# Reading the swaps in a minibinder

The target is a toxin-antitoxin system antitoxin component, a ribbon-helix-helix domain protein from Peptoniphilaceae.

Target sequence: MDKEKTIDIIAKDMSISKEDAQRMYENIGSFSDILKKAVVGYFNGERKNYSYKGVSIKDIMEKENASYLNAIFSMDLLMKNPEILQFYDKFTFKKDRVIGKND

Starting binder: MPVKLPGGLLTRASQIIQLALGMSPEAAERFMDAVEENLVEALSGLSEEDAREVIELWKRLVRRSDLSPEVKEAVIRGIDKVLREAIRRLRRR

Co-folded model of the target and the binder:
């Protein structure tokens, strides 16, 4: 995979500098094998919905309003800190709760 | 100009930790100042109790990260500042 092309795509996807995208690129080396496959697939035009303990990449995209690539980085954090799973559904969004003025 | 972070709880924590990996403590402090408004707004619809829980979770994620101790301190100071401002706003409503 072309490193410079990958860094450019990360920078565009996340609206960050190339220097910051470089650091994010380097962090991919610490990903689990399943997330490394997700990154390779992404750059080949794939969007497979890998899961970890009942949370999928599409769940994160939907609940976090995140791009597929950003959801991969978020899933890495989740996999490295599995204890947050118990809180994930509680605090991943402002819920669909309608903010009523009397509530 | 304020910095906007995407998404919810997990995505914001992920971005903060990953971007801070390359920062000095001073740069991390400036970064946390730049994202402060975005983080305070993310808490604005929560109860005071729920905001405190989110803050505790963010701090836990930062403490468990690969950031240097000095950068962790700078980020955590920024997160505590976010909580104080969020609570101030919640109590004026």
């Amino acid at each position: 995979m072309d490193k410079e092309k990958t860094i450019d795509i990360i920078a565009k996807d996340m609206s960050i500098s190339k220097e910051d995208a470089q650091r994010m690129y380097e962090n991919i080396g610490s990903f689990s094998d399943i997330l490394k496959k997700a990154v390779v697939g992404y750059f080949n035009g794939e969007r497979k919905n890998y899961s970890y303990k009942g949370v999928s990449i599409k769940d994160i995209m939907e609940k976090e309003n995140a791009s597929y690539l950003n959801a991969i980085f978020s899933m890495d954090l989740l996999m490295k800190n599995p204890e947050i799973l118990q809180f994930y559904d509680k605090f991943t969004f402002k819920k669909d709760r309608v903010i009523g003025k009397n509530d | 100009m304020p910095v906007k972070l995407p998404g919810g709880l997990l995505t914001r924590a992920s971005q903060i930790i990953q971007l801070a990996l390359g920062m000095s403590p001073e740069a991390a402090e400036r970064f946390m100042d730049a994202v402060e408004e975005n983080l305070v707004e993310a808490l604005s619809g929560l109860s005071e109790e729920d905001a405190r829980e989110v803050i505790e979770l963010w701090k836990r994620l930062v403490r468990r990260s690969d950031l240097s101790p000095e950068v962790k301190e700078a980020v955590i100071r920024g997160i505590d500042k976010v909580l104080r401002e969020a609570i101030r706003r919640l109590r004026r409503r």

All structures and binding outcomes here are computed predictions, not assay results.

## 1. S14A, Q18E, A42S

The starting binder is the first parent. Its S14 hydrogen-bonds to target F73's backbone, Q18 rests against target M24 and F73, and A42 has no steady contact. Do S14A, Q18E and A42S impair predicted binding?

Yes, it is impaired, and no reliable pose emerges. Losing serine's hydroxyl or placing a charge beside nonpolar residues could be responsible.

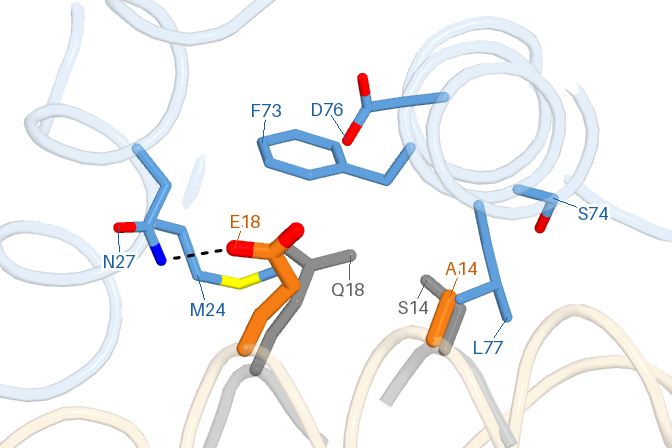
Q18E and S14A near target M24, F73 and L77, with old side chains gray, new ones orange and target residues blue. In every panel, a dashed line is a polar contact in that particular model; only those that persist from model to model count as bonds in the text.

## 2. T11Y, Q18F, E53Y

Binder T11 hydrogen-bonds to target E64 and S74, Q18 meets target M24, and E53 pairs with target K90. True or false: with T11Y, Q18F and E53Y, predicted binding falls below the parent's.

True, by a wide margin. The binder's placement becomes uncertain, perhaps because bulky rings disrupt closely fitted polar contacts.

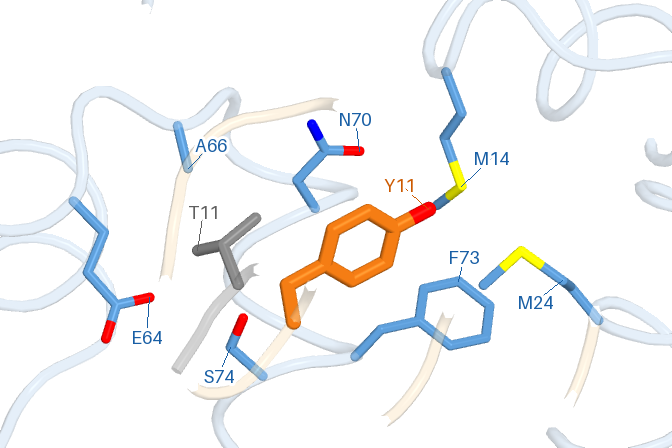
T11Y near target E64, N70 and S74.

## 3. E41M, S44Y, R64K

On binder helix 2, E41 and S44 lack steady contacts; on helix 3, R64 forms a salt bridge with target E83. Would you expect E41M, S44Y and R64K to make the binder stick better?

No, predicted binding stays roughly level, and the parent is retained. Lysine preserves the charge and the bridge, while M41 and Y44 find no steady partners.

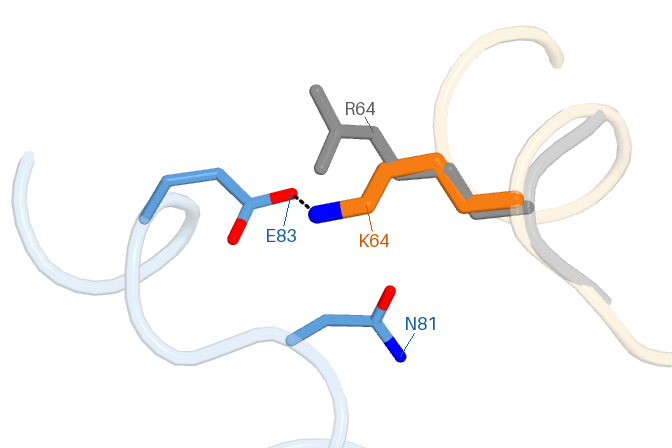
R64K beside target N81 and E83.

## 4. L9K, A42W, D50I

Binder L9 and D50 both lie against target F91, while A42 is unengaged. Do L9K, A42W and D50I compromise predicted binding relative to the parent?

Yes, severely, leaving no trustworthy pose. Lysine may suit the aromatic patch poorly, though the other swaps could also contribute.

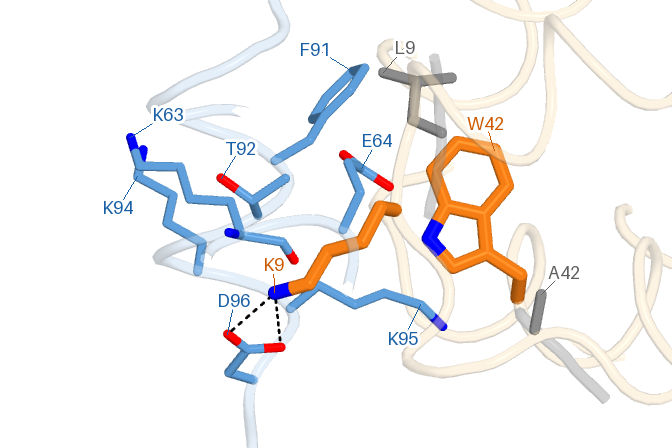
L9K and A42W with target E64, F91 and K94.

## 5. E41W, R60Y

Binder E41 has no steady partner, and R60, on helix 3, only grazes target F87. Do E41W and R60Y impair modelled binding?

No, they improve it, and this variant becomes the parent. W41 reaches target N102, while Y60 lies against target E83 and I84 and hydrogen-bonds to E83. Either ring may help by covering more surface.

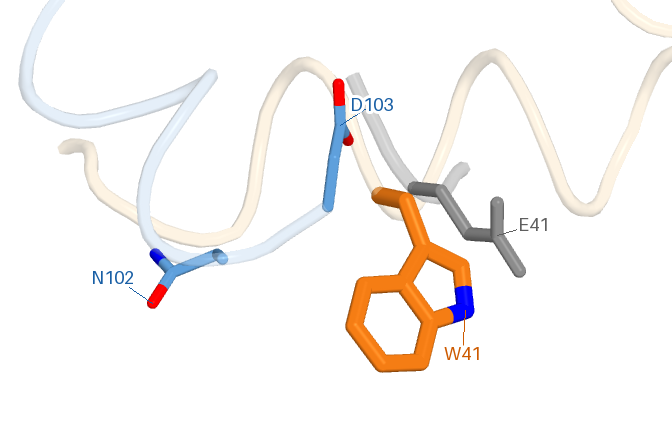
E41W near target N102 and D103.

## 6. L9F, Q18N, L43M

On binder helix 1, L9 touches target F91 and Q18 touches target M24 and F73; L43, on helix 2, is unengaged. True or false: L9F, Q18N and L43M weaken predicted binding.

False; it improves, and all three carry forward. In a shifted pose, F9 contacts target F91 and F93, N18 hydrogen-bonds to target N27, and M43 brushes target F93. Aromatic packing and the new hydrogen bond are both plausible contributors.

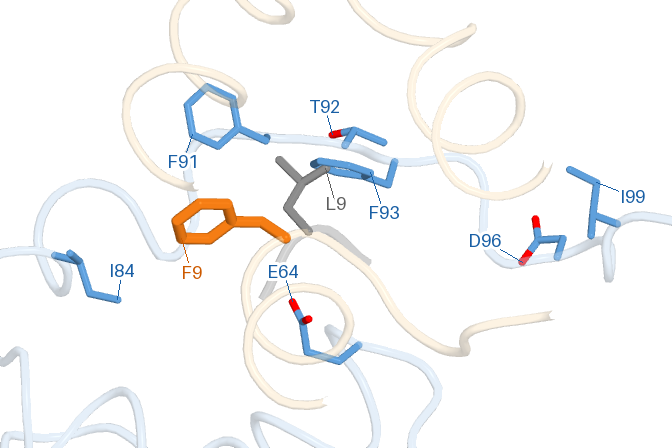
L9F among target E64, F91 and F93.

## 7. L10R, R12I, A42F

Binder L10 nestles among target S74, L77, L78 and Y88. R12 grazes target F93 and K94, and A42 shares a backbone hydrogen bond with that lysine. Should L10R, R12I and A42F tighten predicted binding?

No, it becomes far worse. R10 gains a salt bridge to target E64 but leaves L77 and L78, while I12 and F42 reach target I99. Binder T11 and S14 lose their hydrogen bonds to target S74 and F73. The gains apparently cannot replace helix 1's original fit.

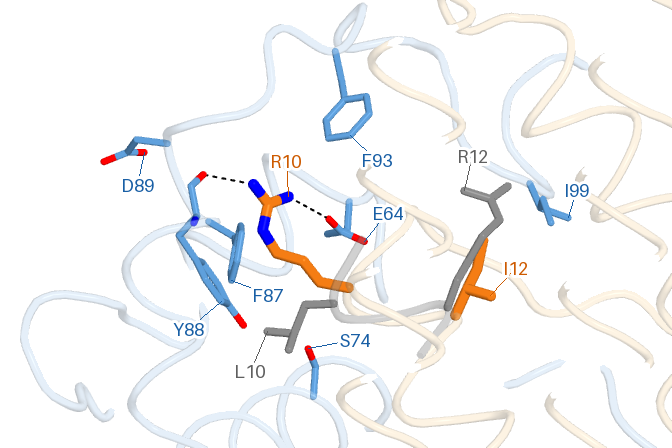
L10R and R12I with target E64, Y88 and I99.

## 8. K4R, N38D, V54L

Binder K4 skims target I99, N38 has no steady contact, and V54, on helix 3, touches target F91 and F93. Do K4R, N38D and V54L compromise computed binding?

Yes, they do. The pose shifts, R4 and D38 are unengaged, and L54 keeps only target F91. Leucine may fit this spot less well than compact valine.

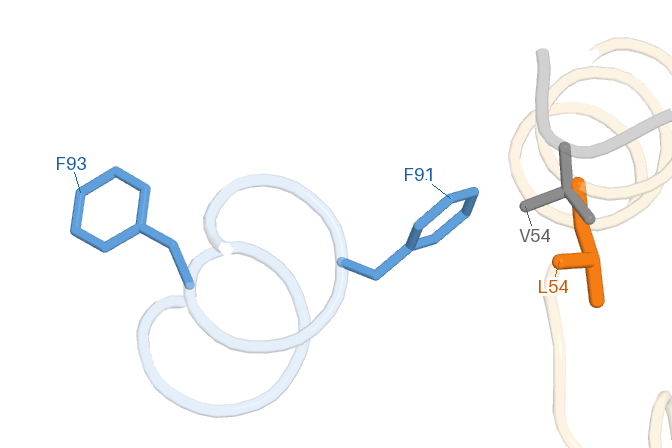
V54L beside target F91 and F93.

## 9. G7E, L21Y, S44F

Binder G7, in the loop before helix 1, brushes target E64 and N65; L21 contacts target N27, and S44 grazes target K94. Do G7E, L21Y and S44F impair predicted binding?

Yes, greatly. The binder shifts, Y21 adds a backbone hydrogen bond to target R23, E7 only skims target N65, and F44 disengages. Losing glycine's flexibility may matter, but the contacts leave so large a drop unexplained.

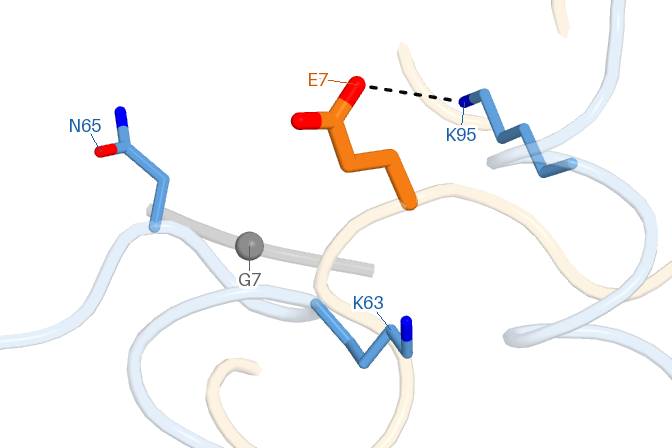
G7E near target K63, N65 and K95, with the old binder laid onto the new pose.

## 10. A13L, S44D

Binder A13 and S44 lightly touch target L77 and K94, respectively. True or false: with A13L and S44D, the binder is predicted to bind less well than the parent.

True. Yet L13 packs against target L77, and D44 forms a salt bridge with target R97. Binder L61 loses target L77, hinting at crowding, though the contacts offer no clear explanation.

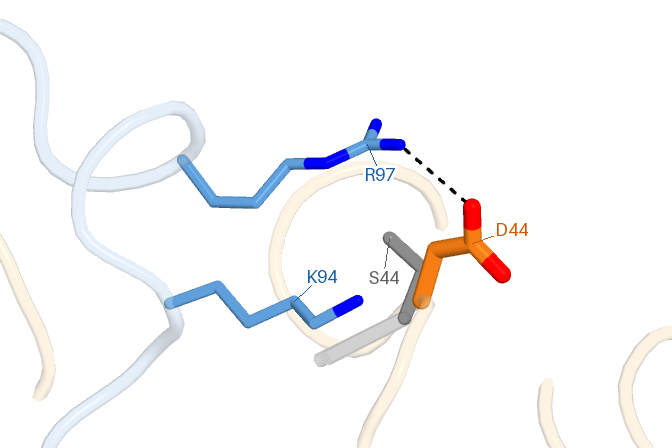
S44D near target K94 and R97.

## 11. N18M, W41A

Binder N18 hydrogen-bonds to target N27, and W41 now rests on target K94. In your view, do N18M and W41A strengthen modelled binding?

No, they weaken it. In the altered pose, M18 touches target M24 and F73 but loses N27, A41 disengages, and binder S14 loses its hydrogen bond. Removing either the amide or the large ring could explain this.

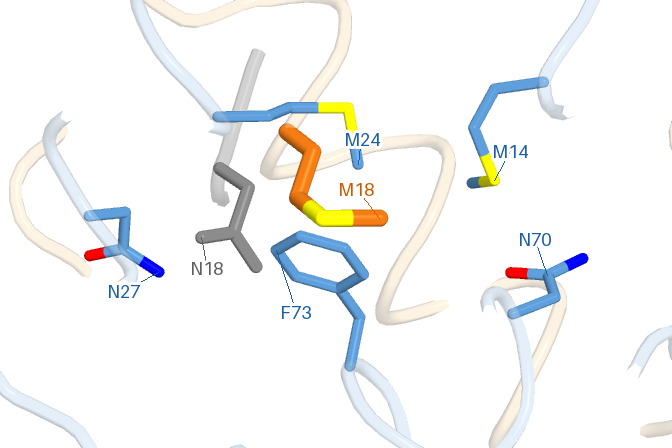
N18M among target M24, N27 and F73.

## 12. P6V, G45N, D50E

Binder loop residues P6 and G45 graze target N70 and K94, respectively, and D50 contacts target F91. Do P6V, G45N and D50E compromise predicted binding?

No, they improve it, giving a new parent. N45 packs against target K94, while V6 and E50 keep the earlier contacts. Binder F9, R12 and L46 gain packing against target F87, F93 and F91, respectively, suggesting a snugger fit around the aromatic patch.

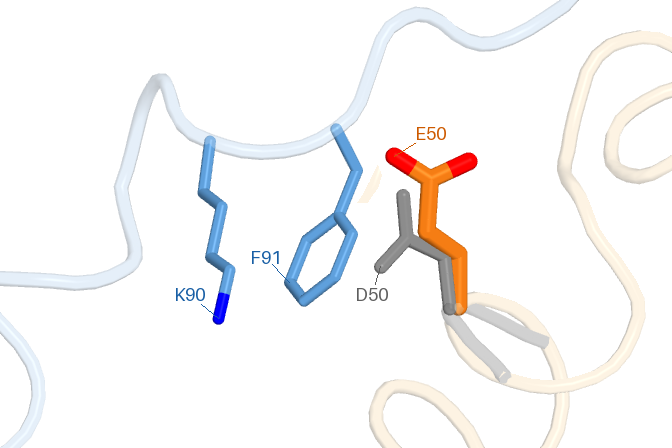
D50E beside target K90 and F91.

## 13. G8I, W41S, V54F

Binder G8 hydrogen-bonds through its backbone to target E64, W41 touches target K94 and D96, and V54 meets target F91 and F93. Do G8I, W41S and V54F impair computed binding?

Yes, sharply. The binder moves, I8 loses the backbone-to-backbone bond, S41 disengages, and F9, R12 and F54 all lose target F93. Added bulk at binder positions 8 and 54 may prevent close seating.

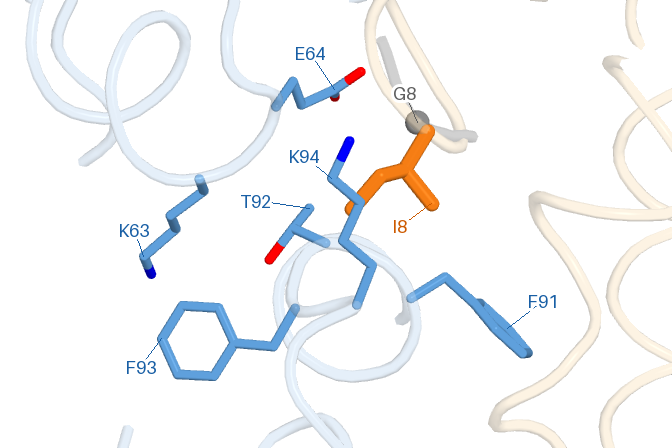
G8I near target K63, E64 and F93.

## 14. R12K, L19I, E53N

Binder R12 lies against target F93, L19 touches target D20 and M24, and E53 pairs with target K90. True or false: with R12K, L19I and E53N, predicted binding falls short of the parent's.

True. The pose changes: K12 disengages, I19 trades target M24 for I16, and binder F9 loses target F87 and F91. Neutral N53 gives up the salt bridge, and a new one from binder E50 to target R97 apparently cannot offset these losses.

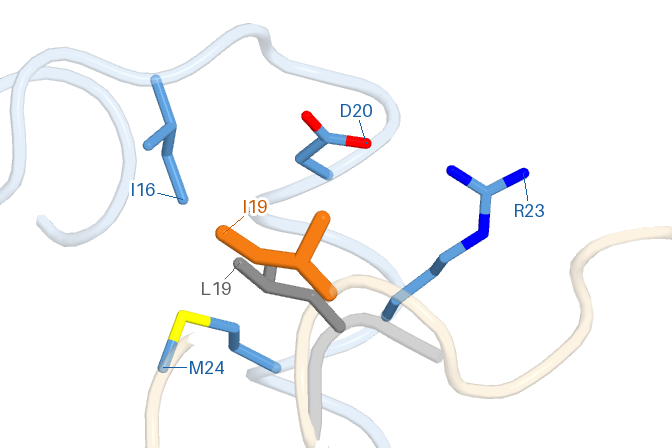
L19I with target I16, D20 and M24.

## 15. L10N, L19I, V54M

Binder L10 sits against target L77 and L78, L19 against target D20 and M24, and V54 against target F91 and F93. Would you expect L10N, L19I and V54M to give a better grip?

No, predicted binding is much worse, with no dependable pose. Polar asparagine at a hydrophobic site is a likely cause, though M54 may contribute.

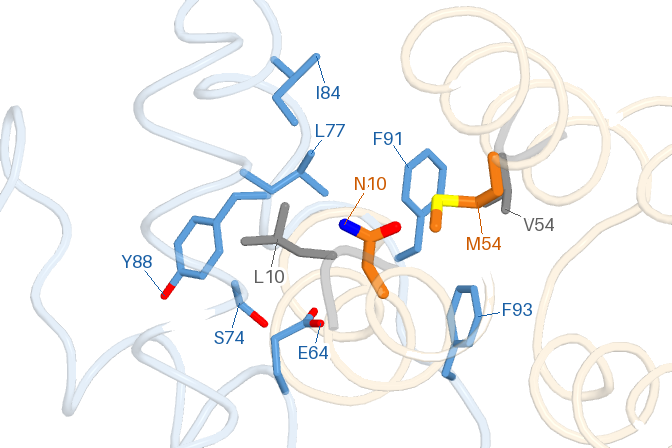
L10N and V54M near target L77, F91 and F93, with the variant laid onto the parent's pose.

## 16. L19I, N45S, R64K

Binder L19 contacts target D20 and M24, N45 touches target K94, and R64 bonds with target K80, N81 and E83. Do L19I, N45S and R64K compromise predicted binding?

No, it roughly matches that of the parent, which stays. I19 keeps its partners, S45 hydrogen-bonds to the target backbone at T92 and K94, and K64 preserves the salt bridge. This suggests L19I was not the main problem in variants 14 and 15.

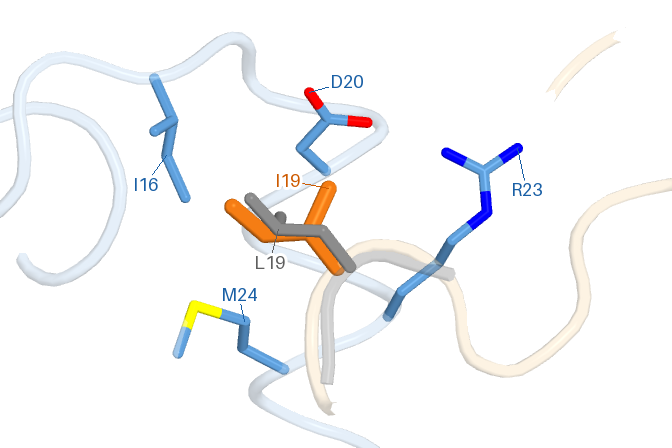
L19I beside target D20, R23 and M24.

## What the target wants

Variant 12 is the best overall and is predicted to bind far better than the start. It carries P6V, L9F, Q18N, E41W, L43M, G45N, D50E and R60Y.

Final binder: MPVKLVGGFLTRASQIINLALGMSPEAAERFMDAVEENLVWAMSNLSEEEAREVIELWKYLVRRSDLSPEVKEAVIRGIDKVLREAIRRLRRR

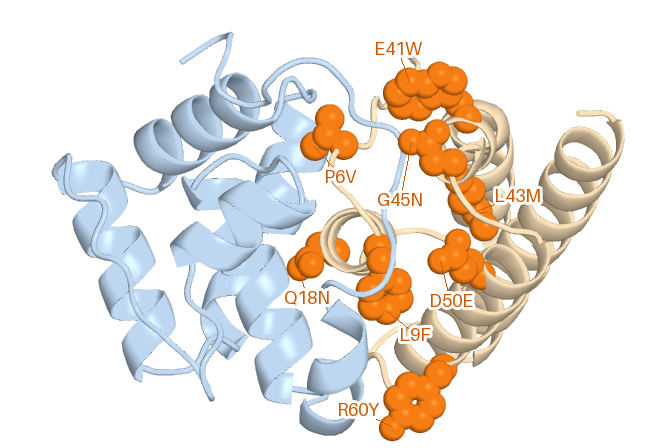
The final complex, with the target pale blue, the binder pale orange and side chains changed from the start as orange spheres.

Because swaps came in groups, preferences at single positions are inferences. The predictions favor anchoring the start of helix 1, where the backbone of binder residues 8 to 11 hydrogen-bonds to target E64. They favor glycine at 8, hydrophobic leucine at 10 against target L77 and L78, small hydroxyl side chains at 11 and 14, and a short amide at 18 for target N27.

Around target F87, F91 and F93, they favor the binder's aromatic F9, compact V54 and nonpolar L57. At the edges, binder W41 and Y60 add ring packing, acidic E53 pairs with target K90, and either arginine or lysine at binder position 64 pairs with target E83.

The predictions disfavor polar or charged residues at binder position 10, larger side chains at 42 and 54, small ones at 41, and replacing glycines 7 and 8. New salt bridges do not rescue the variants that lose established packing.